# Designing a minibinder against an RraB domain protein

The target is a Regulator of ribonuclease activity B (RraB) domain-containing protein from Bacillota, possibly just one domain of it. The site combines a strand near its C terminus, nearby loops and one face of a helix.

Target sequence: MRPETEAERAARHAATIQAFRALVDPAHPPREPFVLEQHFYAAEGGDVDGLAAALEERGFKVESLVYDPDNADRAWRLVAVRLELLEERRLLAVSDELDALARRFDAMYDGWLTHVPD

Starting binder, 65 residues: NEEEEELDGIIIVRVPNDRPGWVEVWHKNEEKLEELLERYAPYAEEAELEDPDEDGWYTLRIKFR

Predicted complex (target, then binder):
Amino acid sequence: MRPETEAERAARHAATIQAFRALVDPAHPPREPFVLEQHFYAAEGGDVDGLAAALEERGFKVESLVYDPDNADRAWRLVAVRLELLEERRLLAVSDELDALARRFDAMYDGWLTHVPD
Amino acid sequence: NEEEEELDGIIIVRVPNDRPGWVEVWHKNEEKLEELLERYAPYAEEAELEDPDEDGWYTLRIKFR
């Protein structure tokens, strides 16, 4: 898998910052953590079992690991969840940690998802 | 029904890594997403509001500047 460029990393950080600002009122920051879903993909040869174990060691719960044989480059989809405080610096640090972790297992970190009350 | 109310009042925010700079927002109410689109349009390079999927979820896709 090609390394992430600095431009791509900066865009990934910017998107997280913008989403965080849409979710968090700085005058009334949330005091309780949110459940964040972290998304990963891997090709057929990716070590998804190793990635899942490494995520569990870090306090994540693997919610799903789904195989799609029609998409060889992204045959595996892994979703892991963990309670996170919605703090900008923490979200960026977690994002970088997960990107690096995924690469160790020949997988790709594909960002995050959360549910917010309207 | 409490479960239906929870789903009606839920915004899903997705920040994909494989589309750098993009944020996706999902909601069952199109008007809510139109409101968000108006709010964020001045900061957006591109924006797209898609027709609902089979389960009734609308998707607002925004690429921020």

All structures and binding effects described here are computed predictions, not measurements. Each candidate modifies the current lead, initially the starting binder, and its replacements carry forward only if it becomes the lead.

## The paired strands and their flanks

Problem: What do binder replacements G9T in helix 1 and R14Y in strand 1 do?

Solution: The predicted effect is negative. Originally, G9 forms a backbone hydrogen bond with target D118, and R14 a salt bridge with target D110. Tyrosine lacks arginine's charge, a possible cause, but the candidate cannot be placed reliably.

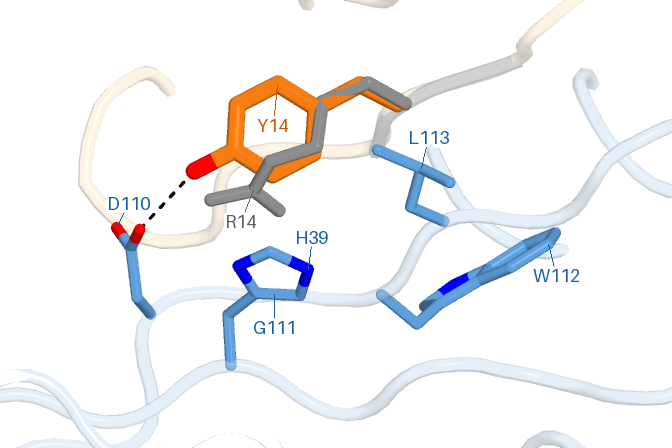
R14Y, with the old side chain gray, the new one orange, and target H39, D110, W112 and L113 blue. In every panel, a dashed line is a polar contact in that particular model; the discussion ignores those that don't recur across predictions.

Problem: How do I11V, V15I, D18R and F64L fare together?

Solution: Their predicted effect is strongly negative. In the current lead, V15 nestles against target A15, A19 and W112, while D18 pairs with target R74. Crowding and charge repulsion are plausible, though no dependable model shows either.

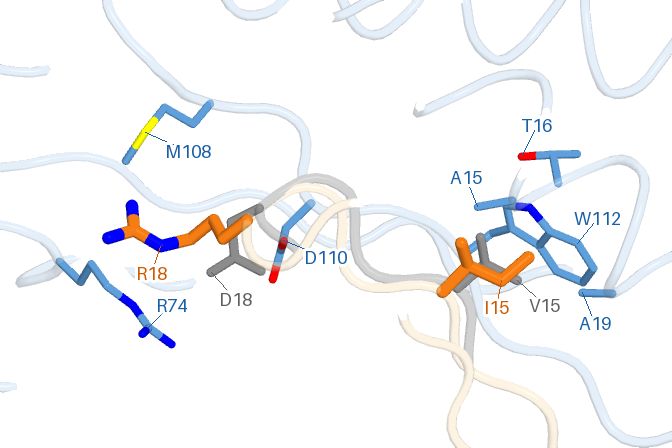
V15I and D18R with target A15, A19, R74 and W112.

Problem: What about G9H with the loop replacement P16L?

Solution: The pair is negative in prediction. P16 only grazes target D110, and the new binding geometry is uncertain, so contacts offer no explanation.

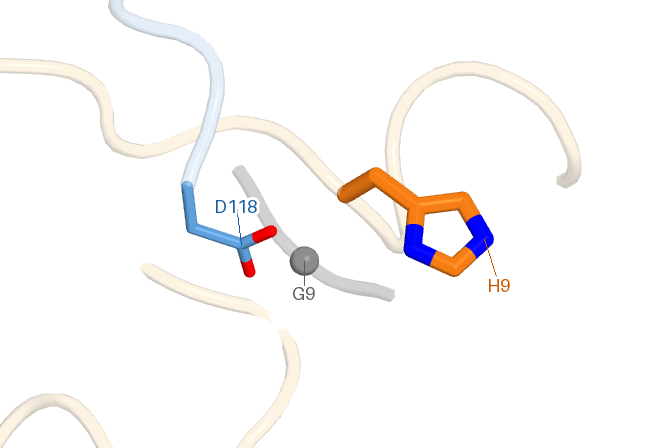
G9H beside target D118.

Problem: What follows from D8E in helix 1 and V13A in strand 1?

Solution: A negative effect is predicted, with no trustworthy placement. D8 hardly reaches target D118, whereas V13 rests on target L23; alanine may be too short to preserve that hydrophobic contact.

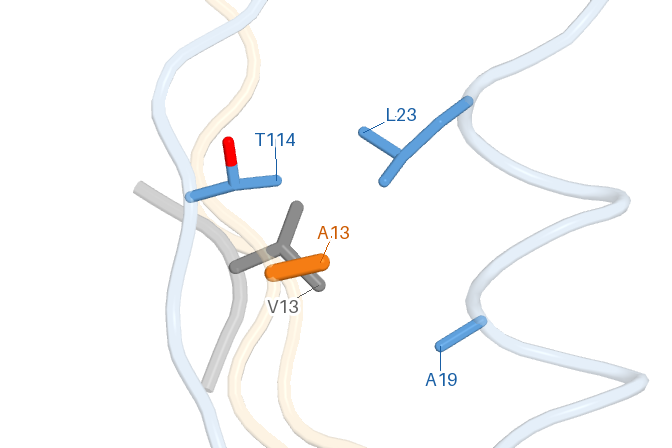
V13A with target A19, L23 and T114.

Problem: How do K32Q in helix 2 and F64W in strand 4 perform?

Solution: The prediction is strongly negative. K32 lies against target D118 and F64 against target Q18. Lost charge or added bulk could matter, but the new arrangement is unresolved.

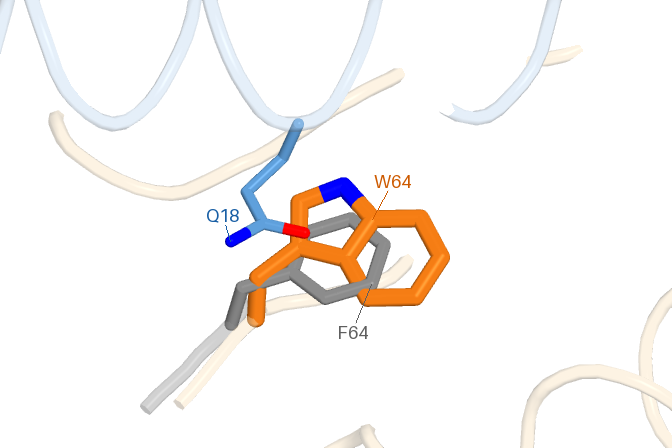
F64W beside target Q18.

Problem: What happens with R14S, V15H, N17R and F64E?

Solution: The predicted effect is sharply negative. These replacements remove the charge that pairs with target D110, make two hydrophobic contact positions polar, and displace the asparagine bonded to target Y109's backbone. No reliable complex emerges, and any could contribute.

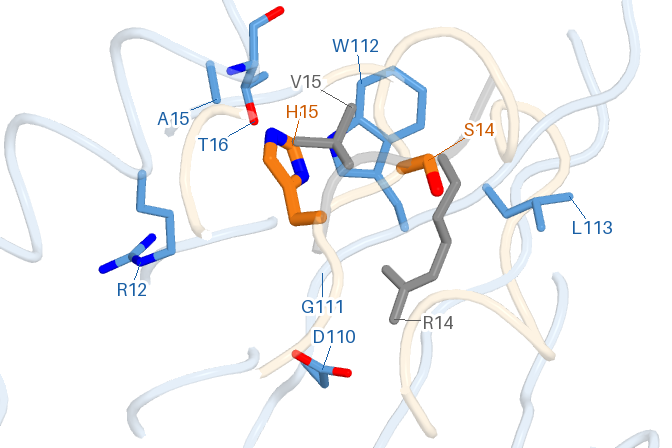
V15H and R14S, overlaid on the earlier pose, with target A15, D110, W112 and L113.

Problem: What does G9H do alongside the loop replacement Y43N?

Solution: The predicted effect is positive, and this candidate becomes the current lead. H9 keeps the backbone bond to target D118, N43 brushes target Q18, and R14 loses its bond to target W112's backbone. These shifts do not explain the gain, and G9H's earlier result shows that accompanying replacements matter.

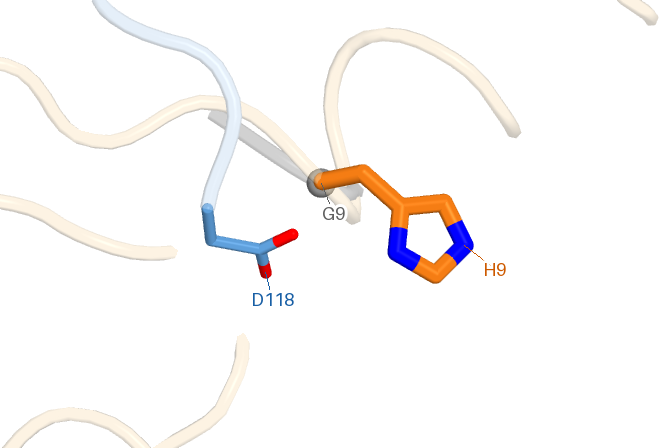
G9H with target D118.

## Strand side chains and the target helix

Problem: How does strand 1 respond to I11V and R14F?

Solution: The effect is predicted to be negative. V11 keeps its backbone bond to target V116 but stops packing against it. F14 spreads over target H39 and D110 through L113, yet forfeits arginine's salt bridge and hydrogen bond to D110. Broader packing may not repay those losses.

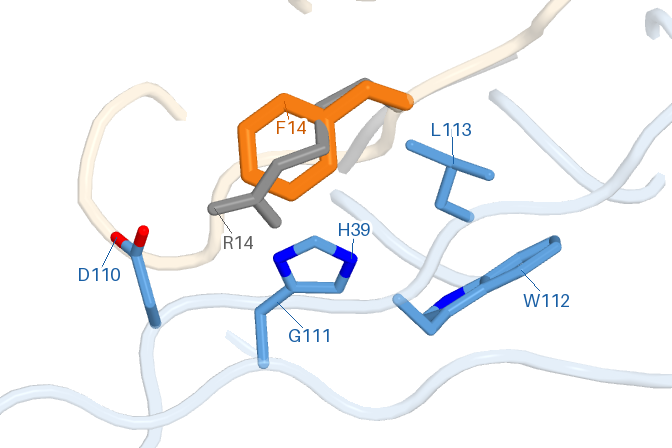
R14F with target H39, D110, W112 and L113.

Problem: What comes of V13L and the loop replacement D18S?

Solution: A positive predicted effect carries both forward. The longer L13 reaches target A19 and W112 as well as L23. S18 gives up the salt bridge with target R74, but replaces a negative charge near target D110 with a hydrogen bond. Fuller packing and reduced repulsion may both help.

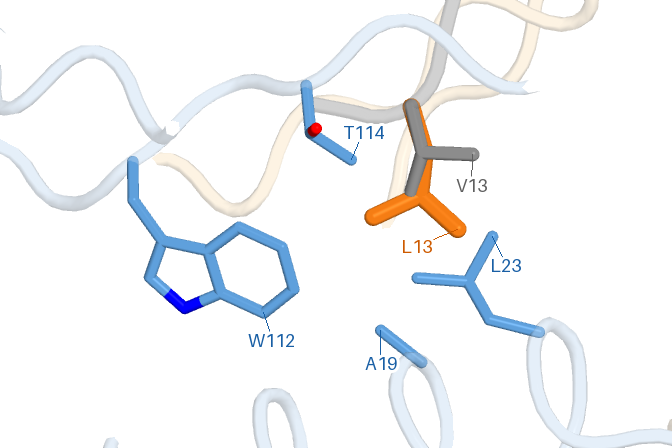
V13L among target A19, L23, W112 and T114.

Problem: How do I12V in strand 1 and G21L in the following loop fare?

Solution: They have a strongly negative predicted effect. V12 still meets target L113 and H115, and L21 reaches target A19. However, N17 loses its backbone pairing with target D110, and H27 its hydrogen bond to target D118. A smaller strand residue or a less flexible loop may shift the fit.

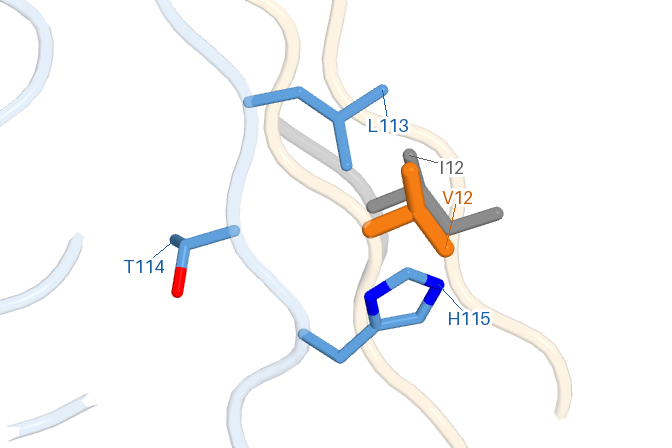
I12V with target L113, T114 and H115.

Problem: What about L13E with V23M in strand 2?

Solution: The prediction is negative. E13 retains target L23 but loses A19 and W112, while M23 loses target A15. A carboxylate probably suits this hydrophobic patch poorly, although its effect is not isolated.

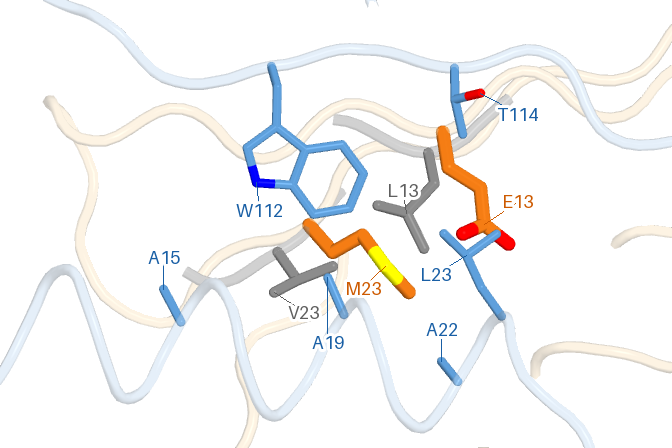
L13E and V23M with target A15, A19, L23 and W112.

Problem: What results from I11V and V23N?

Solution: A large negative effect is predicted, without a credible binding geometry. I11 normally contacts target V116 and D118, and V23 covers target A15 and A19. Polar asparagine may be a poor partner for those methyl groups.

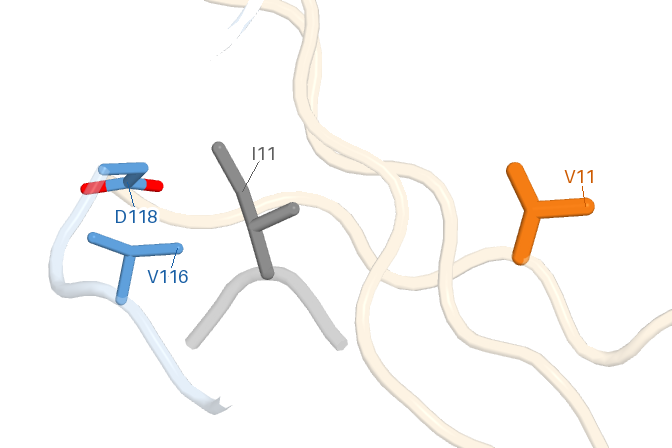
I11V, overlaid on the earlier pose, with target V116 and D118.

## The binder's helices and the interface rim

Problem: How do E6Y, I11M, Y40F and I62V perform?

Solution: Their predicted effect is positive, so all four join the current lead. M11 keeps target V116 but releases D118, against which H9 now packs. F40 in helix 2, lacking tyrosine's hydroxyl, touches target Q18 as well as A22. Y6 and V62 make no lasting target contact, and no single replacement can claim the gain.

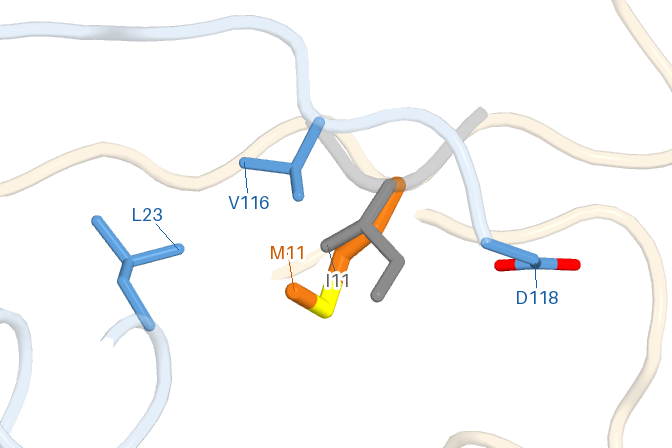
I11M with target L23, V116 and D118.

Problem: What do H9D and K32D do?

Solution: The predicted effect is negative. D9 preserves the backbone bond but brings a like charge near target D118, and D32 loses lysine's light touch there. Repulsion is a reasonable inference.

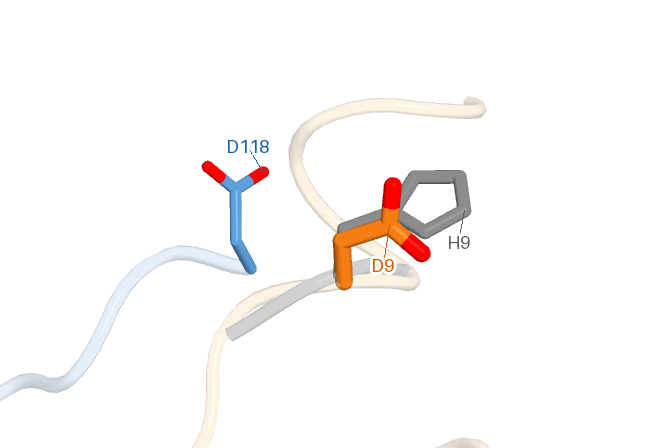
H9D beside target D118.

Problem: What about E3L in helix 1 and V25A in strand 2?

Solution: The prediction is positive, and both are kept. Neither position contacts the target steadily before or after, and L13 loses contact with target W112, so the interface does not explain the improvement.

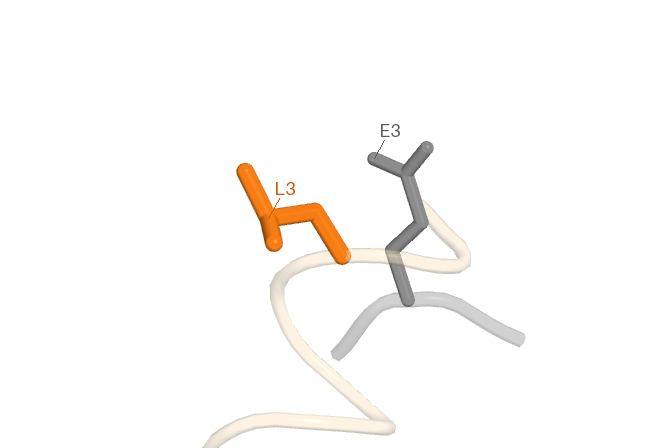
E3L, with no target residue close enough to draw.

Problem: How do S18T and R39K compare with the current lead?

Solution: The predicted effect is about neutral, and neither is kept. T18 preserves the hydrogen bonding to target D110 and adds packing there and on target R74 and M108. K39 in helix 2 loses arginine's bond to target A22's backbone. The changes may cancel.

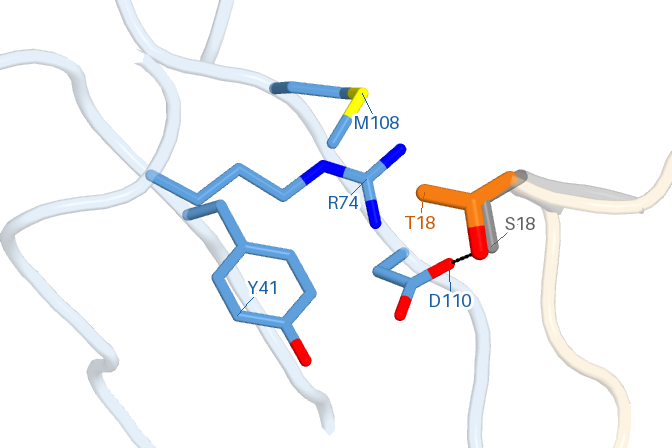
S18T with target Y41, R74, M108 and D110.

Problem: What happens with I10K, L13I, K32R and N43Y?

Solution: The combination is strongly negative in prediction. K10 still meets target H115, Y43 still meets target Q18, and R32 gains a salt bridge with target D118. I13 loses target A19, perhaps because it branches nearer the backbone, but contacts hardly explain so large a drop.

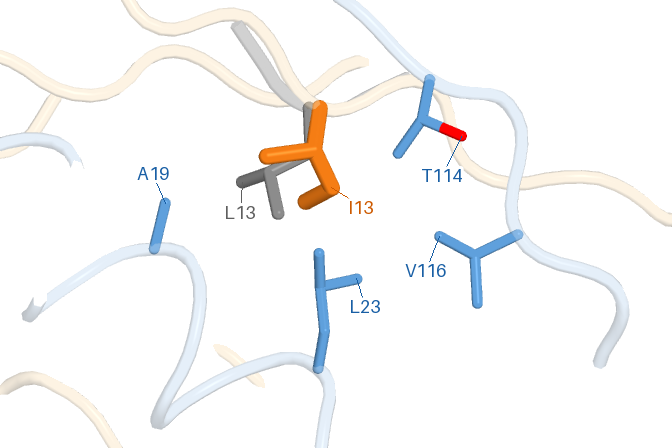
L13I with target A19, L23, T114 and V116.

Problem: What do M11T, I12F, F40W and N43I bring?

Solution: A negative effect is predicted. T11, F12 and I43 keep their predecessors' partners, while W40 retains target A22 but loses Q18. The larger ring may fit less well, though its role is not isolated.

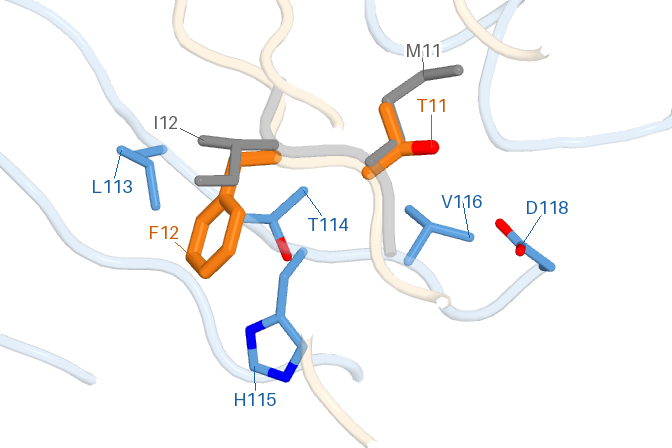
I12F and M11T with target L113, H115 and V116.

## The whole interface

The best design carries E3L, E6Y, G9H, I11M, V13L, D18S, V25A, Y40F, Y43N and I62V. Its predicted effect relative to the start is strongly positive, and its interface is confidently modelled.

Final sequence: NELEEYLDHIMILRVPNSRPGWVEAWHKNEEKLEELLERFAPNAEEAELEDPDEDGWYTLRVKFR

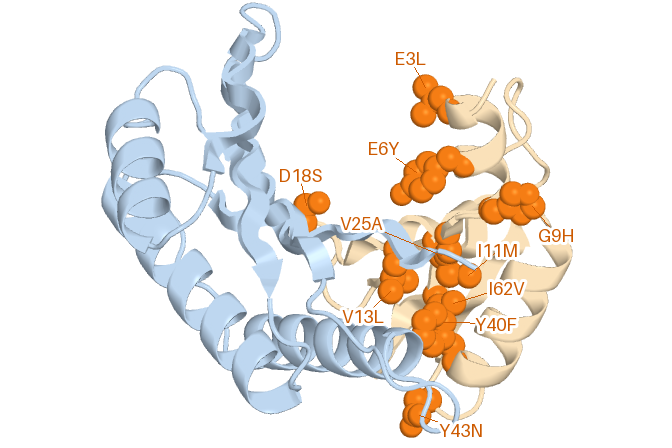
The final complex, with the target pale blue, the binder pale orange and side chains that differ from the start as orange spheres.

The predictions favor a binder whose positions 9, 11, 13 and 15 pair, backbone to backbone, with target D118, V116, T114 and W112. Around target D110, they favor positively charged R14 and neutral hydrogen-bonding residues: asparagine at 17 and serine or threonine at 18.

Hydrophobic side chains supply the modelled packing. Binder I10 and I12 lie on target H115, while L13, V15 and V23 cover the patch formed by target A15, A19 and L23. Phenylalanines at binder positions 40 and 64 meet target Q18.

The predictions disfavor candidates that remove R14, add acids near target D118, put polar groups on the helix patch, or use tryptophan at binder position 40 or 64. Because every candidate combines replacements, these preferences remain inferences.